Substitutions in an antibody Fv directed at an ASCH domain-containing protein

The target was an ASCH domain-containing protein from Gammaproteobacteria.

Target sequence: MEKYILLSIRPHYVREIISGDKVFEFRKKFPNLNDLNISSKIFIYCSKPVMAIIGSFIVKHHYHSDFTSLMHEISATEEYSNRMSKYLIDKSSCHALEISELVIYKNKITLKELRDEFNGFSPGQSYRYLDPSIIKKIKNINSGVI

Starting Fv sequence: VH: QVQLVQSGAEVKKPGSSVKVSCKASGYIVTLYGMHWVRQAPGQGLEWIGYINPLLGLLEYNQKFKDKATITADESTNTAYMELSSLRSEDTAVYYCARYGPGADYWGQGTLVTVSS VL: DIQMTQSPSTLSASVGDRVTITCSASSSVPHVHWYQQKPGKAPKLLIYTTSNLASGVPARFSGSGSGTEFTLTISSLQPDDFATYYCHQRLSIPHTFGQGTKVEVK

This is the structural model for those sequences.
Amino acid sequence: MEKYILLSIRPHYVREIISGDKVFEFRKKFPNLNDLNISSKIFIYCSKPVMAIIGSFIVKHHYHSDFTSLMHEISATEEYSNRMSKYLIDKSSCHALEISELVIYKNKITLKELRDEFNGFSPGQSYRYLDPSIIKKIKNINSGVI
Amino acid sequence: QVQLVQSGAEVKKPGSSVKVSCKASGYIVTLYGMHWVRQAPGQGLEWIGYINPLLGLLEYNQKFKDKATITADESTNTAYMELSSLRSEDTAVYYCARYGPGADYWGQGTLVTVSS
Amino acid sequence: DIQMTQSPSTLSASVGDRVTITCSASSSVPHVHWYQQKPGKAPKLLIYTTSNLASGVPARFSGSGSGTEFTLTISSLQPDDFATYYCHQRLSIPHTFGQGTKVEVK
Repeated sequence: MEKYILLSIRPHYVREIISGDKVFEFRKKFPNLNDLNISSKIFIYCSKPVMAIIGSFIVKHHYHSDFTSLMHEISATEEYSNRMSKYLIDKSSCHALEISELVIYKNKITLKELRDEFNGFSPGQSYRYLDPSIIKKIKNINSGVI
Repeated sequence: QVQLVQSGAEVKKPGSSVKVSCKASGYIVTLYGMHWVRQAPGQGLEWIGYINPLLGLLEYNQKFKDKATITADESTNTAYMELSSLRSEDTAVYYCARYGPGADYWGQGTLVTVSS
Repeated sequence: DIQMTQSPSTLSASVGDRVTITCSASSSVPHVHWYQQKPGKAPKLLIYTTSNLASGVPARFSGSGSGTEFTLTISSLQPDDFATYYCHQRLSIPHTFGQGTKVEVK
């Protein structure tokens, strides 16, 4: 059965994803999307103060390499590389997710709603897998998109 | 078609307030949020602030934080900016603009004239 | 505050000229955006994210740069291009515009 990932992202960075200013999402650790049964569709949990699932994107390309190779593969500018080097402390293994097919839901799904229906729900610190029941809830609520 | 339509020109006395509206069509105003920018006669562009209700973002240029109040009403797809304690130097054209790829759509502008 | 400084402030040019406008940021920014404004009109987006042409903008416009130095180029100036041009950063609050560059008839 295909696994889906929920990715926790701060509101300021979600704004930049929506506006197109941010086309790569970087992670120190991330599942290998080339492995069987992991979907390239990533659900967005917008963190505090929003605290809700607000949409999804498709990973067009998943880059996984050392920092220097990664910056070269994505054609990063020197300025961008300097900024990212501060975030990616372990430079031997870095992940970049190329964002495509962004969808923002008309009706967000709050953390309170998720906890009320799914006892003990947590969005995770960076990411987590989503159970099929949670995916079904998301689809039932968000048949329309913005 | 994305369109931002602002309320009409206003003539105000010093010390009063004005509320400028910016009605969005062709998209949901909360998706991208909204800039407010002013342009005094013969001057350049000056950023006032930004709102995005979806993301819980409300940000002001410090220069305007005691002058401007930015709000949005999702049910009417309209953003608002209220200017208080108006002075003659607040005379300007006020624009709303979408926070998209660049500031990609602009309202037509609202001239606010402050005179005694 | 990130100050955006445009050069030149005013530029006299003839139809057919290659026009170059520069924008210098007081500290590094990932991108700038460029706008055209004609008298009595709202600004119009020309270039977003440094180098991407906005919809409906003629191919004679181009943008480039990185770090603190950015350029808007008009390869062959047309009568419709006499206007004021602004660069814009939105990395940090306050978001700031350059002071503007007026391109006028020689």

All structures and binding outcomes reported here came from computation, and none was measured.

The first round introduced G100A in CDR-H3 of VH (each chain is numbered sequentially), and the predicted effect on affinity was positive. VH Gly100 had only grazed target Ser19, and the alanine lay lightly against both Ile18 and Ser19 at the end of a target helix. More changed elsewhere: VH Ile28, Leu54 and Pro101 came to rest on target Lys106, Ile54 and Gly20, respectively. Meanwhile, VH Leu31 left target Ile18, VH Tyr99 left target Arg15, and VH Glu59 lost its hydrogen bond to target His12. Alanine restricts the backbone more than glycine does, so the benefit may have come from a steadier loop and a resettled interface more than from the methyl group's own contacts. G100A became part of the parent sequence.

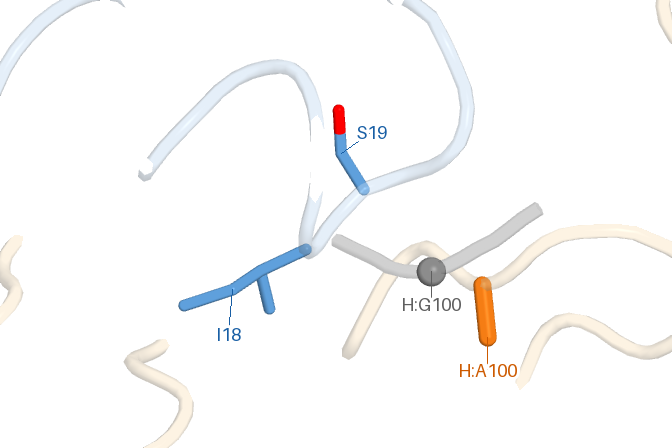
VH G100A beside target Ile18 and Ser19, with the earlier binder laid onto the new pose and the old side chain in gray, the new one in orange and target residues in blue. In every panel, a dashed line is a polar contact in that particular model; only those that persist from model to model count as bonds in the text.

Round 2 tested VH L31Y in CDR-H1, which was expected to reduce affinity sharply. VH Leu31 had rested against Ile104 in a target loop, whereas the tyrosine variant could not be placed on the target with confidence. A long, rigid aromatic side chain may not have fitted where the leucine did, although there were no reliable new contacts to confirm this. The parent sequence kept its leucine.

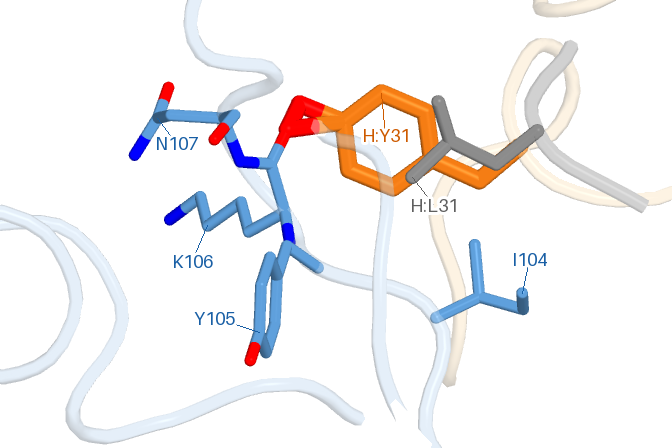
VH L31Y with target Ile104, Tyr105, Lys106 and Asn107.

In round 3, VH E59D in CDR-H2 had a strongly negative predicted effect and was discarded. In the parent sequence, VH Glu59 made only glancing contact with target His12, and with aspartate no dependable binding arrangement emerged. Aspartate keeps the negative charge but holds it one methylene closer to the backbone, so reach may have mattered. The faint original contact did not explain a loss of this size.

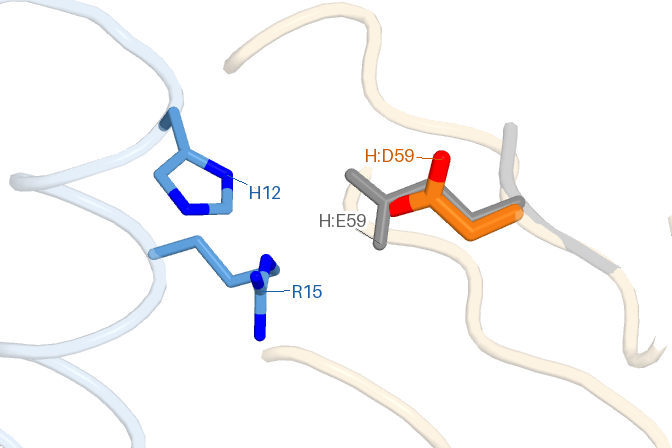
VH E59D near target His12 and Arg15, with the variant laid onto the pose of the parent sequence.

Round 4 made the CDR-H2 substitution VH L57E, and predicted affinity fell steeply. VH Leu57 had covered Pro11, His12 and Arg15 on the target helix. The glutamate stayed against Arg15 and formed a salt bridge with it, but gave up Pro11 and His12. Elsewhere, VH Tyr50 gained a hydrogen bond to target Arg15, VH Leu31 met target Lys106, and VH Pro101 came away from target Ser19. The new polar interactions apparently could not repay the loss of nonpolar cover on the helix, perhaps because a carboxylate is costly to withdraw from water. The substitution was not retained.

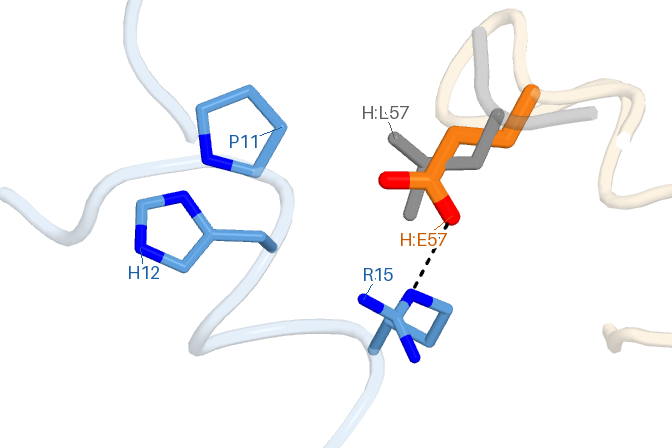
VH L57E with target Pro11, His12 and Arg15.

VH L54V, also in CDR-H2, followed in round 5 and was expected to reduce affinity greatly. VH Leu54 had lain against target Ile54, a strand residue, but the valine variant yielded no trustworthy complex. Valine is hydrophobic too, yet it is shorter and branches next to the backbone, so it may have failed to reach the target isoleucine or disturbed the loop. The parent sequence was unchanged.

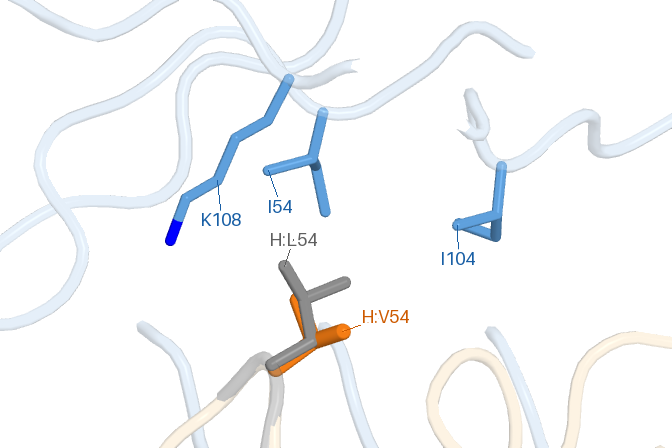
VH L54V near target Ile54, Ile104 and Lys108, with the variant superimposed on the pose of the parent sequence.

Round 6 examined VL H33D in CDR-L1, for which the predicted effect was negative. VL His33 had formed a hydrogen bond with Asp21 in the loop after the target helix, and the aspartate made no lasting contact with the target. The hydrogen bond from VL Arg90 to the backbone of target Ser19 also disappeared, as did the contacts of VH Ile28 with target Lys106 and of VH Pro101 with target Ser19. Replacing a partner of target Asp21 with a like charge probably introduced repulsion and loosened the surrounding interface. Histidine was kept.

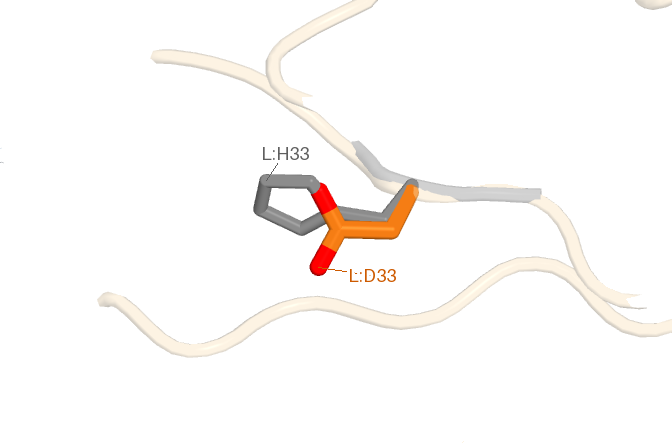
VH-paired light chain substitution VL H33D, with the earlier binder laid onto the new pose and no target residue near enough to be drawn.

In round 7, VH L31F had a large negative predicted effect and was set aside. As with tyrosine, a leucine that touched target Ile104 gave way to an aromatic ring, and the position of the Fv became uncertain. Because phenylalanine has no hydroxyl, the two results together suggested that the bulk or shape of the ring was the difficulty.

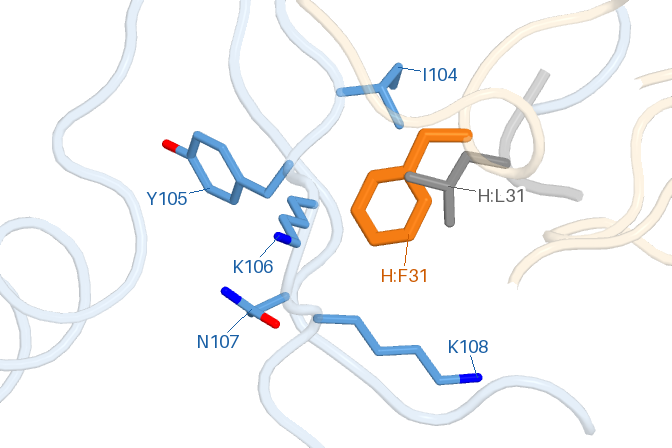
VH L31F with the target stretch from Ile104 to Lys108.

Round 8 introduced VH L57M, which was expected to reduce affinity severely. The leucine's contacts with target Pro11, His12 and Arg15 had no clear counterpart, since the variant was not docked reliably. Methionine is nonpolar and close to leucine in size, but it is unbranched and more flexible. Taken with the glutamate result, this suggested that the site depended on the shape of leucine as well as its hydrophobicity. VH Leu57 remained in place.

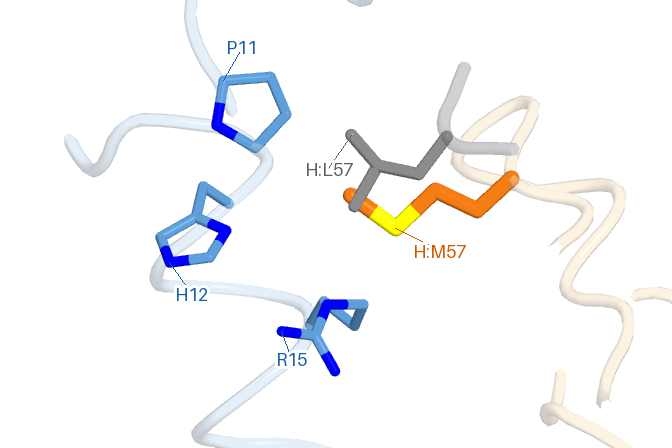
VH L57M with target Pro11, His12 and Arg15.

For VH L54Q in round 9, the predicted effect was strongly negative. The parent sequence paired VH Leu54 with target Ile54, whereas the glutamine variant gave no convincing bound structure. Glutamine has the length that valine lacked but ends in a polar amide. Both outcomes were consistent with a need for reach and a nonpolar tip together, and the leucine was again retained.

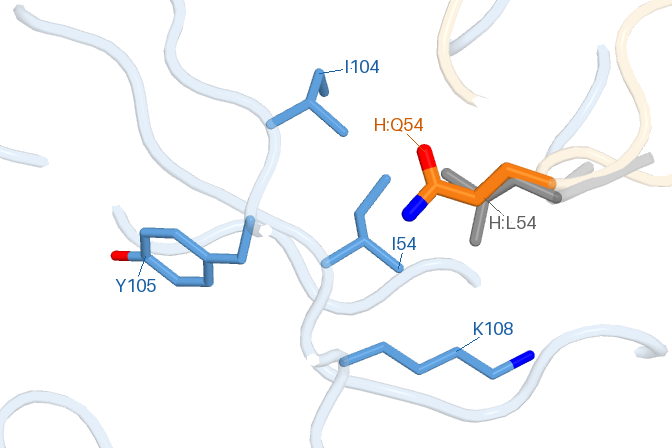
VH L54Q near target Ile54, Ile104, Tyr105 and Lys108, with the variant laid onto the pose of the parent sequence.

Round 10 tested VH N52F in CDR-H2, a substitution expected to enhance affinity. VH Asn52 had merely brushed target Ile18, while the phenylalanine packed against both Arg15 and Ile18, about a turn apart on the target helix. The ring probably suited the nonpolar surface offered by the isoleucine and the arginine's aliphatic stem better than a small amide did. In addition, VH Tyr50 gained a hydrogen bond to target Arg15, and VL His31 settled against target Asp21 and hydrogen-bonded to it, although VH Pro101 lost its contact with target Ser19. N52F joined G100A in the parent sequence.

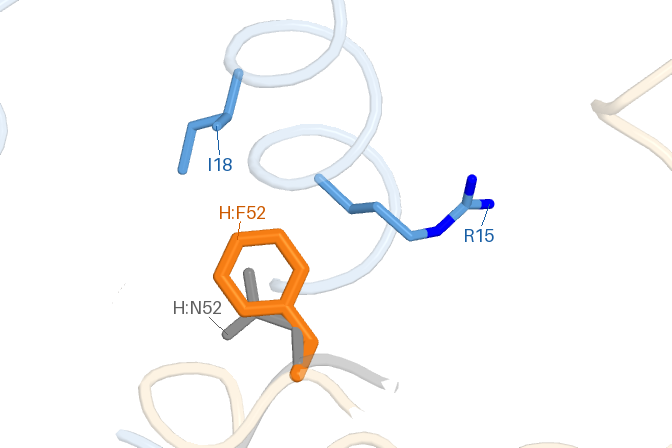
VH N52F with target Arg15 and Ile18.

In round 11, VL R90K in CDR-L3 had a negative predicted effect. VL Arg90 had lain along target Asp21, formed a salt bridge with it and donated a hydrogen bond to the backbone of target Ser19. The lysine only skimmed target Arg15, Ser19 and Asp21. VH Tyr99 gained packing and a hydrogen bond with target Arg15, and VH Pro101 exchanged target Gly20 for Ser19, but VH Tyr32 lost target Ile18 and Ile104. Positive charge alone seemed insufficient, probably because the broad guanidinium group could engage a carboxylate and a backbone carbonyl together more readily than lysine's amine. The arginine was kept.

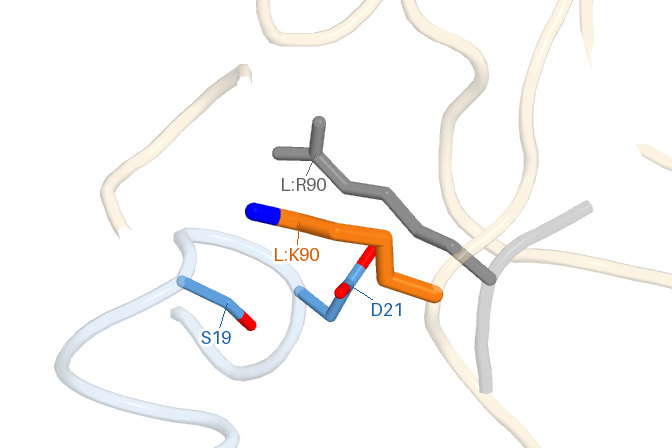
VL R90K with target Ser19 and Asp21.

Round 12 made the CDR-H2 substitution VH G56L, and its predicted effect was positive. VH Gly56 had no persistent contact with the target, whereas the leucine reached Pro49 and Val50 in a target loop. No other contacts were gained or lost, so the simplest explanation was that the new side chain covered a previously unused hydrophobic patch. G56L was carried forward with G100A and N52F.

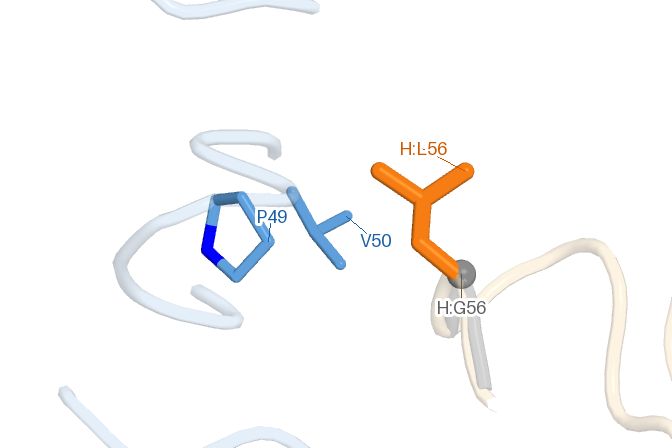
VH G56L with target Pro49 and Val50.

VH P101Y in CDR-H3, tested in round 13, left predicted affinity essentially unchanged. VH Pro101 had sat against target Ile18 and Gly20, and the tyrosine kept Gly20 while trading Ile18 for target Val23. One nonpolar contact appeared to compensate for the other, suggesting some room for different shapes here. The parent sequence retained proline.

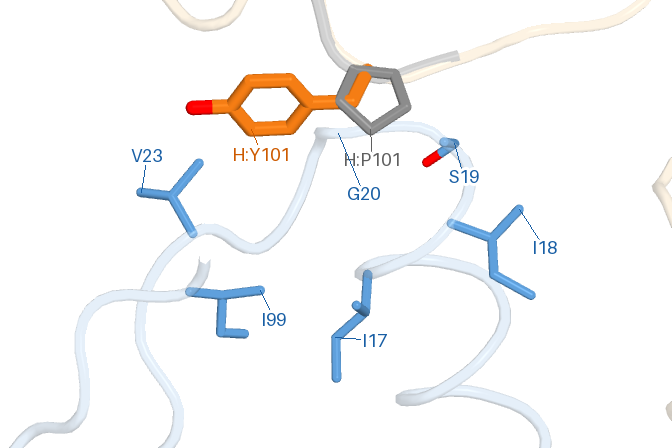
VH P101Y with target Ile17, Ile18, Ser19, Gly20, Val23 and Ile99.

Round 14 examined VH I28V in CDR-H1, and the predicted effect was about neutral. VH Ile28 had leaned on target Lys106, and the shorter valine held no regular contact with the target. Packing against a flexible lysine in a loop probably contributed little. The substitution was not adopted.

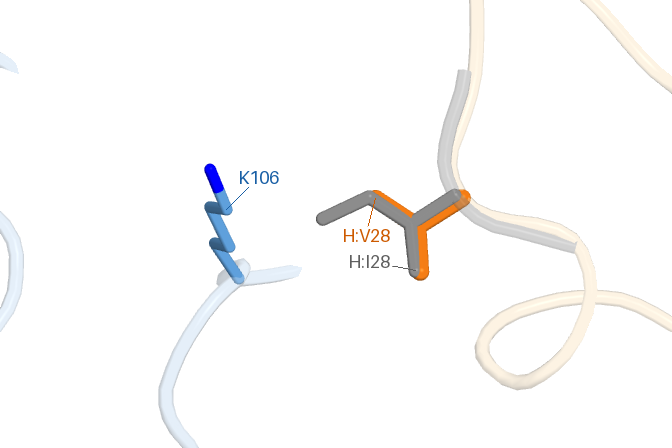
VH I28V with target Lys106.

In round 15, VH L57Y was expected to reduce affinity. VH Leu57 had packed against target Pro11, His12 and Arg15. The tyrosine preserved the contacts with Pro11 and Arg15, but replaced packing on His12 with a hydrogen bond to its backbone. VH Pro101 gained contact with target Ser19 as VH Tyr99 lost it, and VL His31 lost its hydrogen bond to target Asp21. The larger ring may have shifted the Fv enough to weaken distant contacts, in keeping with the preference for leucine's shape suggested by glutamate and methionine. The substitution was dropped.

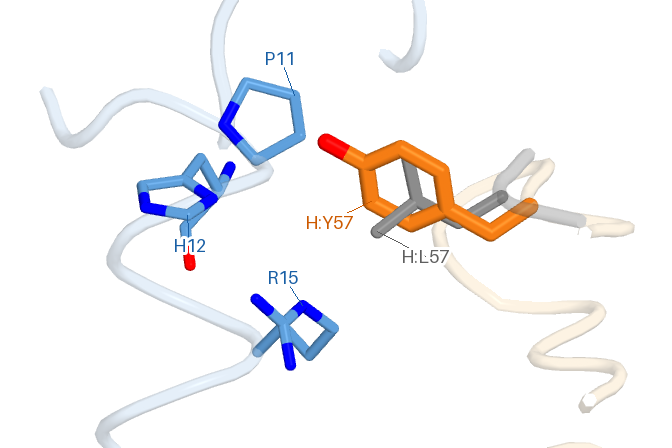
VH L57Y with target Pro11, His12 and Arg15.

The best design was the one from round 12, which combined VH N52F, G56L and G100A. Together these substitutions were expected to enhance affinity greatly over the starting Fv, and the interface was modelled with confidence.

Final Fv sequence: VH: QVQLVQSGAEVKKPGSSVKVSCKASGYIVTLYGMHWVRQAPGQGLEWIGYIFPLLLLLEYNQKFKDKATITADESTNTAYMELSSLRSEDTAVYYCARYAPGADYWGQGTLVTVSS VL: DIQMTQSPSTLSASVGDRVTITCSASSSVPHVHWYQQKPGKAPKLLIYTTSNLASGVPARFSGSGSGTEFTLTISSLQPDDFATYYCHQRLSIPHTFGQGTKVEVK

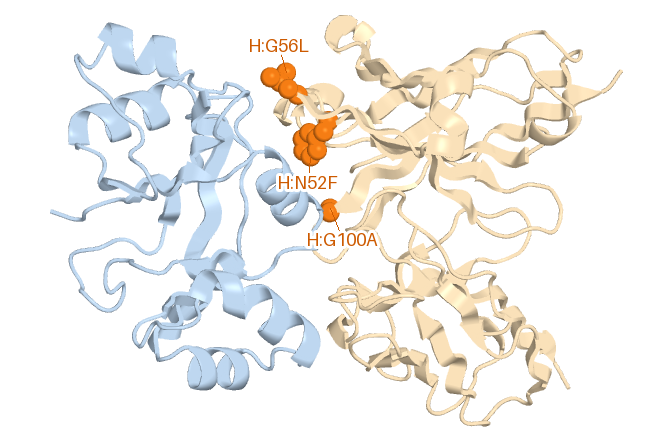
The whole final complex, with the target in pale blue, the Fv in pale orange and the side chains of VH Phe52, Leu56 and Ala100 as orange spheres.

Overall, the predictions favored closely fitted hydrophobic side chains over the target helix from Pro11 to Ser19 and the patches beside it. CDR-H2 supplied much of this cover, with an aromatic ring at VH 52 against target Arg15 and Ile18, and leucines at VH 55 and 57 spanning target Pro11, His12, Val14 and Arg15. Leucines at VH 54 and 56 extended it to target Ile54 and to target Pro49 and Val50, respectively. VH Tyr50 hydrogen-bonded to target Arg15, VH Tyr32 bridged target Ile18 and Ile104, and alanine was preferred to glycine at VH 100. Around target Asp21, the predictions favored hydrogen-bond donors and a guanidinium group, provided by VL His31, His33 and Arg90.

The predictions disfavored aromatic rings at VH 31, a shorter or polar side chain at VH 54, glutamate, methionine or tyrosine at VH 57, and an acid at VL 33 facing target Asp21. Even the charge-conserving changes to aspartate at VH 59 and lysine at VL 90 were expected to reduce affinity, whereas valine at VH 28 and tyrosine at VH 101 were tolerated. Each predicted gain came from placing a larger nonpolar side chain where a small residue had made little or no contact.